Editing a minibinder against a bacterial MoaD/ThiS family protein

Target sequence: MKITVESLGLPTLSAVIGKRTEIALEAGTVADLVRHLTGRFGPKARQVLLDGDGNLDLTIQVMLNEEGFISRDELPRRLLKEGDHIRFMLLVGGG

Starting binder, 88 residues: MSREERELERMLKKLIQFARQYRRTSKLEKKVRKDLRKVDDKEEKEEIEDFLEDLGEIKEIERRWPNRNGRKIIELIKKRRGGGRRRH

Backbone model:
Amino acid sequence: MKITVESLGLPTLSAVIGKRTEIALEAGTVADLVRHLTGRFGPKARQVLLDGDGNLDLTIQVMLNEEGFISRDELPRRLLKEGDHIRFMLLVGGG
Amino acid sequence: MSREERELERMLKKLIQFARQYRRTSKLEKKVRKDLRKVDDKEEKEEIEDFLEDLGEIKEIERRWPNRNGRKIIELIKKRRGGGRRRH
């Protein structure tokens, strides 16, 4: 299936994967997409996307098709469909 | 709790989340624009301007969900109340 991936407000991620990239992967979850990106784009993608424990970096928020933000515990359970649009967006913290 | 009430609660939580993030993103944008005035290096200026463009796009996304889904929220409220507006 083909997934559109965007990077917004994350210049180090954009430098590695581009601001907008089309990804072909087998059926899977949002967590599977993250794993695919680290495999395809190598250690630099891993360093930007993941923390030291292998979890999604705390500065990154994920949105699917503008349906709301996907929580970290939803990533391994949220299935992707053909033509889905995943945005990795800067998480702007406190006030 | 009815199906409609659960859906309304879920959408109100998302509305609050998007509204909060829009405010936070707007606040950051203003601060970055202020700091941009103090930057002399051309390459650094261009990087900051690119970041501001991204913040603008994030703001549009954060604003778009409430705008697009506000009608659905109003419809759910109307269903609970029996649709008083449809007379006109």

The site spans the target's strand residues L8, M63, R87, M89 and L90, a loop from E66 to F69, and the tail around V92. The binder's first helix faces the loop and tail, while its second crosses the strands and also reaches the loop. All structures and changes in binding here come from computer prediction, with nothing measured at the bench. Each round edits the binder's parent sequence, meaning the best design so far.

Round 1. Problem: Binder K14 hydrogen-bonds to target E67's backbone, R24 lies against target V92 and G93, F51 covers target G9 and L90, and R64 forms a salt bridge with target E66. What does K14D/R24N/F51H/R64K do? Solution: It is predicted to destabilize the complex. N24 gains a bond to target V92's backbone, but D14 and H51 only graze the target and K64 loses the bridge. These losses together probably outweigh the gain.

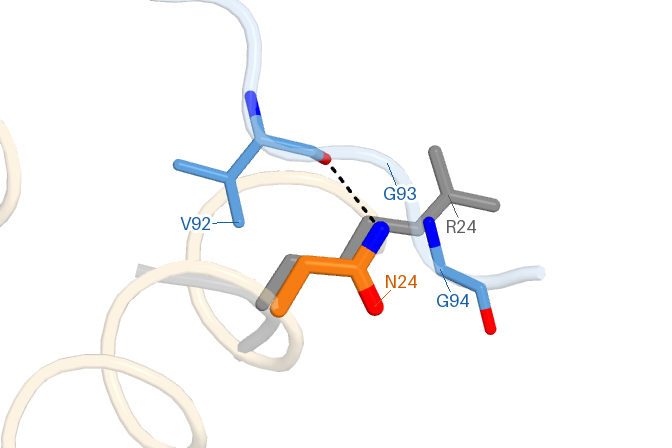
R24N beside target V92, G93 and G94, with the old side chain gray, the new one orange and target residues blue. Throughout, dashed lines are the polar contacts of just the one model drawn; the discussion ignores those that don't recur across predictions.

Round 2. Problem: Binder F51 covers target G9 and L90, L55 grazes target L90, and R64 pairs with target E66. How does F51S/L55W/R64F fare? Solution: Strong destabilization is predicted, and the binder has no reliable placement. Serine may leave a gap that the bulky tryptophan cannot fill, though no edit is isolated.

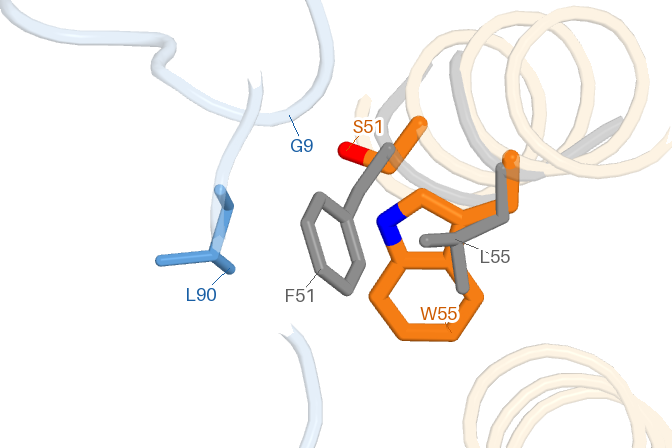
L55W and F51S near target G9 and L90.

Round 3. Problem: Binder Q17 rests on target F69. What follows from Q17K? Solution: Predicted stability is about unchanged. K17 makes no lasting contact and binder K14 and F18 lose some of theirs, while Q21 settles against target L91, perhaps compensating.

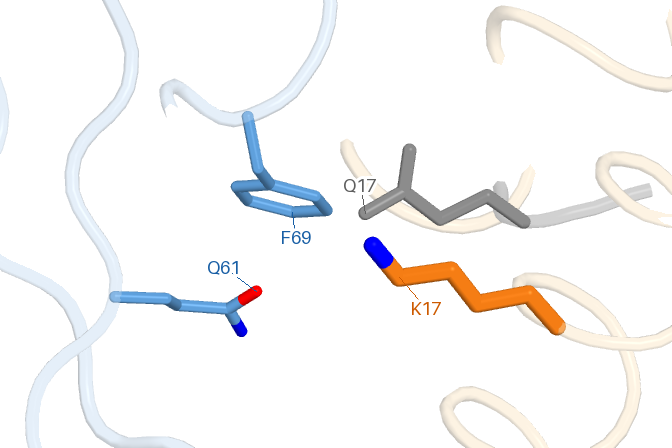
Q17K near target Q61 and F69.

Round 4. Problem: Binder D54 lies against target L8 and G9, bonds to that glycine's backbone and pairs with target K19. R24, F51 and R64 keep their starting contacts. What about R24L/F51T/D54E/R64Y? Solution: This is predicted to destabilize the complex greatly, leaving its geometry uncertain. Glutamate keeps the charge but may be too long for aspartate's bonds; the other edits could matter as much.

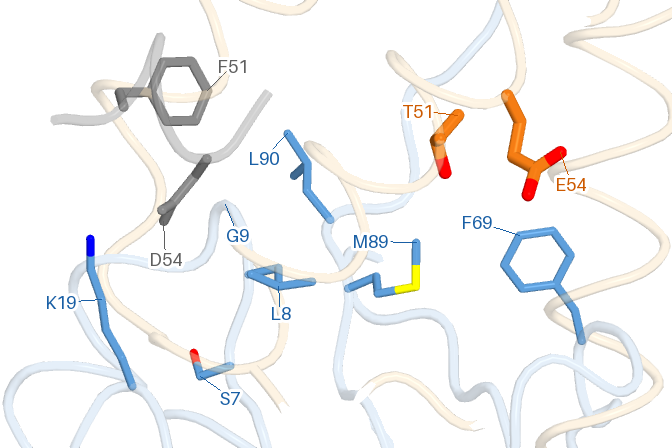
D54E and F51T overlaid on the parent's pose, near target L8, G9, K19 and L90.

Round 5. Problem: Binder I58 sits on target L8 and M89, Q21 brushes target Q61, F69, L91 and V92, and K14 and R64 hold the target's loop. What does K14A/Q21V/I58A/R64I do? Solution: The prediction is a large destabilization, with no dependable arrangement. Alanine at 58 plausibly leaves a hydrophobic hollow, while three polar side chains disappear too.

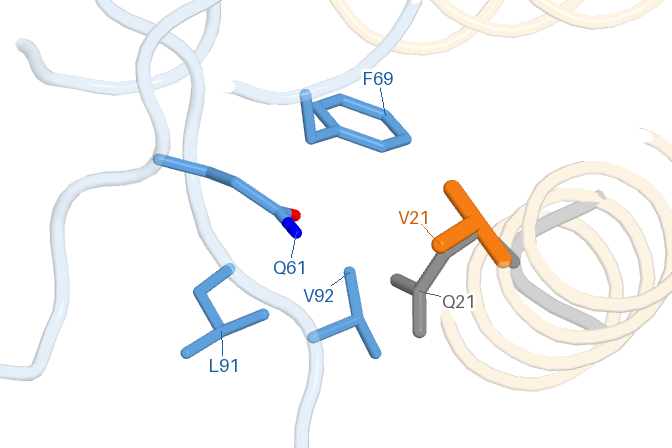
Q21V overlaid on the parent's pose, near target Q61, F69, L91 and V92.

Round 6. Problem: Binder I58 contacts target L8 and M89. What happens with I58M alone? Solution: It is predicted to stabilize the complex and enters the parent sequence. M58 keeps both partners, and binder Q21 now leans on target F69. A longer, unbranched side chain probably fits this hydrophobic patch more comfortably.

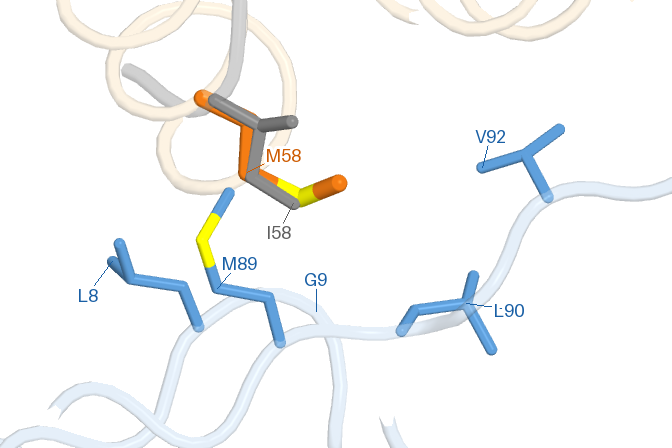
I58M among target L8, G9, M89, L90 and V92.

Round 7. Problem: Binder K14 bonds to target E67, R24 touches target V92, F51 covers target G9 and L90, and R23 has no regular partner. How does K14Y/R23Y/R24V/F51Y fare? Solution: The set is predicted to destabilize the complex sharply. V24 keeps its contact, but Y14 loses the bond, Y51 trades target L90 for P11, and binder D54 packs less closely at target G9. The added hydroxyl at 51 may disturb this corner.

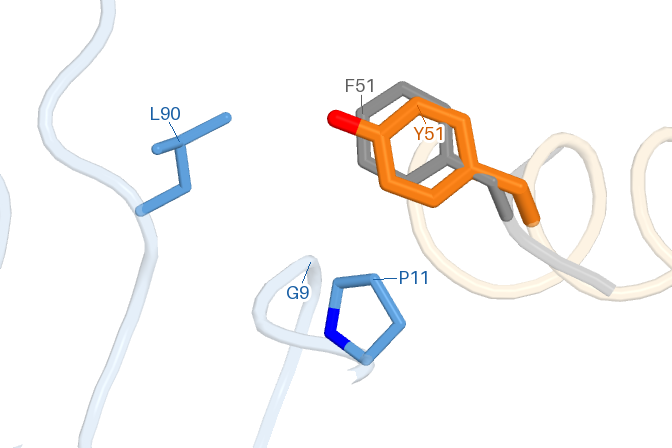
F51Y near target G9, P11 and L90.

Round 8. Problem: Binder Q17 touches target F69, R24 touches target V92, R68 pairs with target E66, and R23 is free. What does Q17R/R23K/R24L/R68K do? Solution: A large destabilization is predicted. No trustworthy placement emerges, so contacts cannot identify the cause.

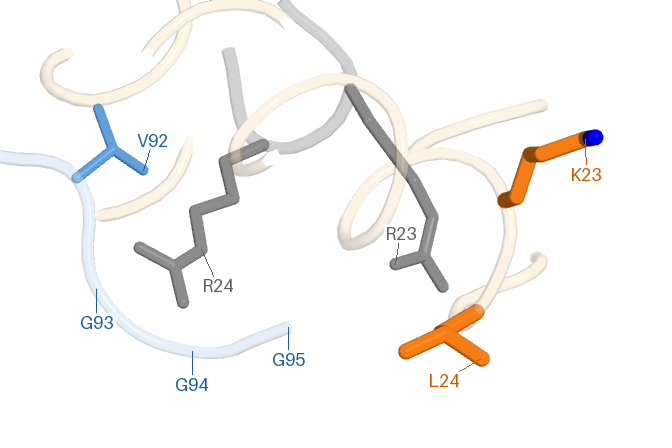
R24L and R23K overlaid on the parent's pose, near target V92 through G95.

Round 9. Problem: Binder F18 spans target M63, G68 and F69, L28 touches target V92, and K14 and R64 hold target E67 and E66 respectively. What comes of K14I/F18R/L28Y/R64D? Solution: The complex is predicted to be about as stable as before. I14 and D64 disengage, Y28 stays on target V92, and R18 bonds to target Q61 while touching F69. Binder Q21 gains a bond to target V92's backbone. The new bonds may offset those lost.

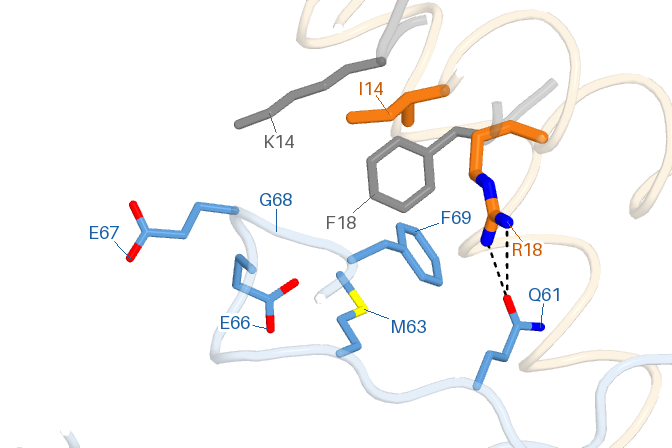
F18R and K14I near target Q61, M63 and E66 through F69.

Round 10. Problem: In this parent sequence, binder W65 only skims target E66. What does W65A do? Solution: It is predicted to destabilize the complex. Yet binder A65 and I61 now pack against target E66, and Q21 bonds to target Q61. These contacts do not explain the loss.

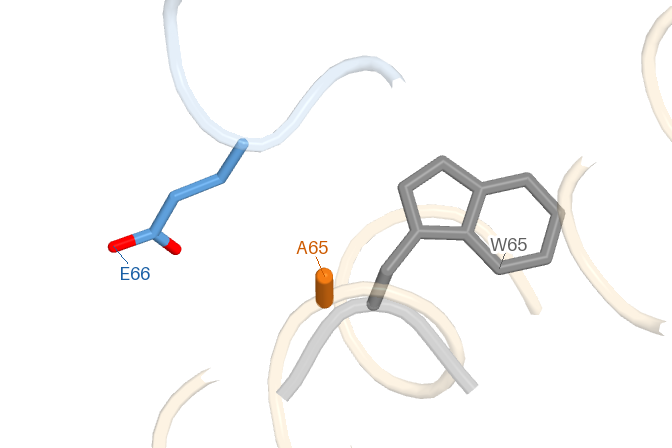
W65A beside target E66.

Round 11. Problem: Binder I61 rests on target M63 and R87, R68 pairs with target E66, and E9 and R23 have no steady partners. What about E9A/R23K/I61T/R68N? Solution: Marked destabilization is predicted. T61 touches target M63 and M89, N68 loses the salt bridge, and binder Q17 leaves target F69. A hydroxyl between two methionines may be unfavorable, but it is not tested alone.

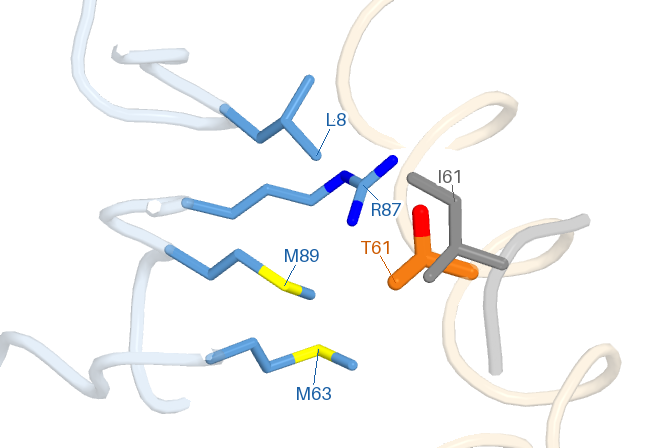
I61T among target L8, M63, R87 and M89.

Round 12. Problem: Binder F18 spans target M63, G68 and F69, R24 meets target V92, and E57 meets target L8. How does F18I/R24G/E57Y fare? Solution: It is predicted to destabilize the complex severely, with no convincing docked arrangement. Glycine tends to loosen helices, which may contribute here.

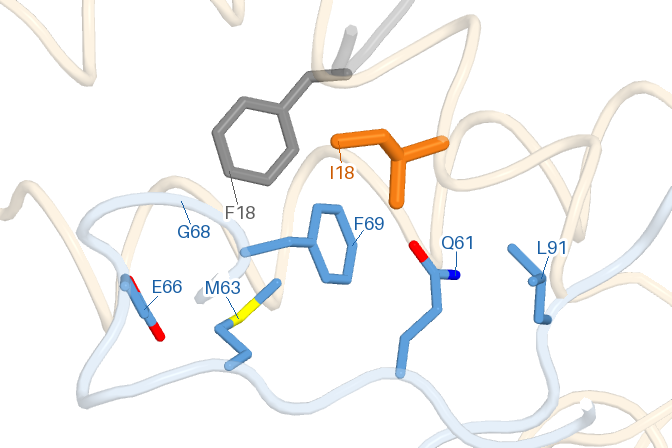
F18I overlaid on the parent's pose, near target M63, G68 and F69.

Round 13. Problem: Binder Q17 touches target F69, E62 grazes target M89, and I16 has no lasting contact. What does I16E/Q17H/E62I do? Solution: The trio is predicted to stabilize the complex and is carried forward. H17 stays on target F69 and bonds to target Q61, I62 packs against target M89, and E16 remains free. Binder Q21 leaves target F69 to bond with Q61 and the V92 backbone. Both these bonds and the swap of a charge for a hydrophobic group could help.

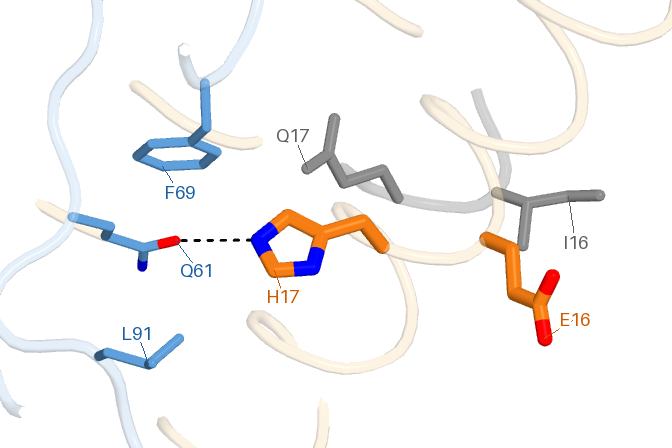
Q17H and I16E with target Q61, F69 and L91.

Round 14. Problem: Binder F18 covers target M63, G68 and F69, R68 pairs with target E66, and E47 and K72 are unengaged. What follows from F18L/E47A/R68N/K72R? Solution: Stabilization is predicted, so all four join the parent sequence. L18 keeps only target F69, N68 gives up the bridge, and A47 and R72 stay unengaged. Binder W65 gains target G68, perhaps using room that leucine frees, though the contacts explain the gain only partly.

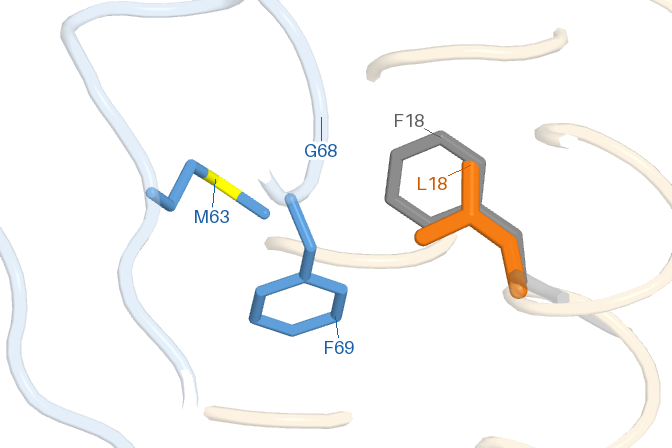
F18L near target M63, G68 and F69.

Round 15. Problem: Binder W65 now lies against target E67 and G68. What does W65A do in this setting? Solution: Predicted stability stays about level. A65 merely brushes the target, and binder K14 loses its backbone bond. The contrast with round 10 suggests that tryptophan's value depends on its surroundings in ways the contacts do not reveal.

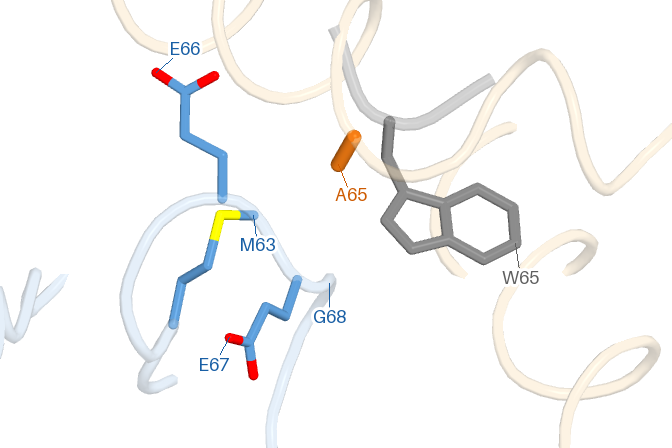
W65A near target M63, E66, E67 and G68.

Round 16. Problem: Binder I61 rests on target M63 and R87, while N69 and G84 have no regular partners. What about I61V/N69L/G84E? Solution: These edits are predicted to destabilize the complex greatly. V61 keeps both partners, L69 and E84 gain none, and binder F51 leaves target P11. So small a contact change hardly explains the result.

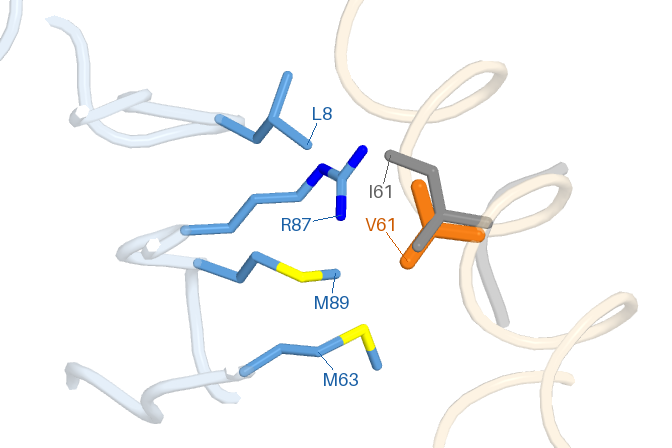
I61V among target L8, M63, R87 and M89.

Round 17. Problem: Binder R24 touches target V92, I61 target M63 and R87, and I62 target F69, while R64 pairs with target E66 near the like-charged R87. What does R24N/I61A/I62L/R64H do? Solution: Little change in stability is predicted. A61 loses target M63 and H64 the salt bridge, but N24 bonds to target V92's backbone and L62 adds target M89. Binder E57 and N68 gain polar links to target K19 and E66 respectively. Gains and losses probably cancel.

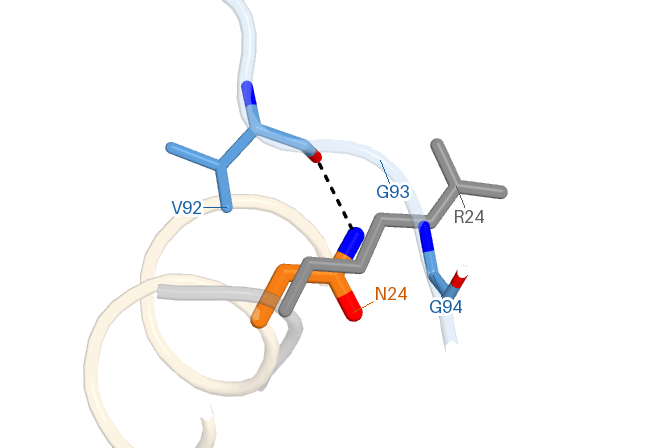
R24N beside target V92, G93 and G94.

Round 18. Problem: Binder Q21 hydrogen-bonds to target Q61 and the V92 backbone. How does Q21E fare? Solution: It is predicted to destabilize the complex, although E21 retains both bonds. Partly burying a charge with no positive partner probably costs more than burying a neutral amide.

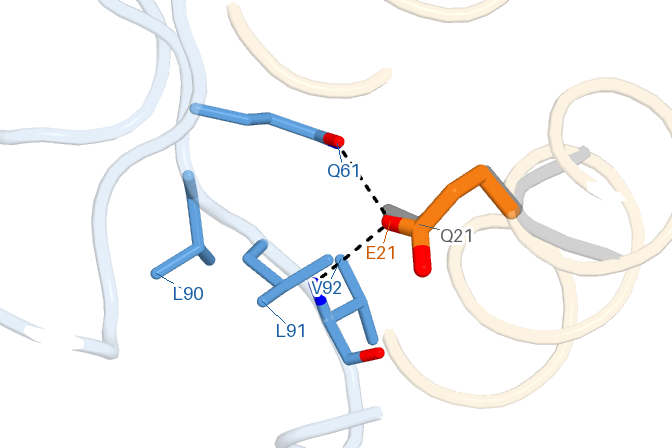
Q21E among target Q61, L90, L91 and V92.

The best design comes from round 14 and carries I16E/Q17H/F18L/E47A/I58M/E62I/R68N/K72R. It is predicted to form a far more stable complex than the starting binder, with a confidently modelled interface.

Final binder: MSREERELERMLKKLEHLARQYRRTSKLEKKVRKDLRKVDDKEEKEAIEDFLEDLGEMKEIIRRWPNNNGRRIIELIKKRRGGGRRRH

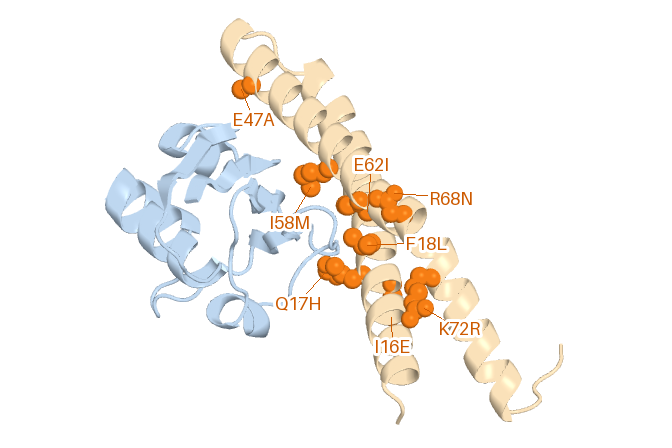
The final complex, with the target pale blue, the binder pale orange and side chains changed from the start as orange spheres.

The predictions favor a hydrophobic center edged by hydrogen bonds. Binder position 58 prefers methionine to isoleucine over target L8, M89 and L90, the only gain traced to a single edit. Position 21 prefers neutral glutamine to glutamate at target Q61 and V92. With less certainty, because the edits came in groups, the predictions favor H17 bonding to target Q61, and L18 and an aliphatic residue at 62 against target F69.

They also favor keeping binder F51 over target G9, P11 and L90, and the short, acidic D54 beside target G9 and K19. Every variant replacing either ranks lower, though always with other edits present. Isoleucine at 61 suits target M63 and R87, but alanine is tolerated in one combination. The salt bridges to target E66 appear negotiable, and the value of binder W65 depends on context. The changes to avoid, on these predictions, are an acid at 21 and, more tentatively, a polar side chain at 51, a very small one at 58 or glycine at 24.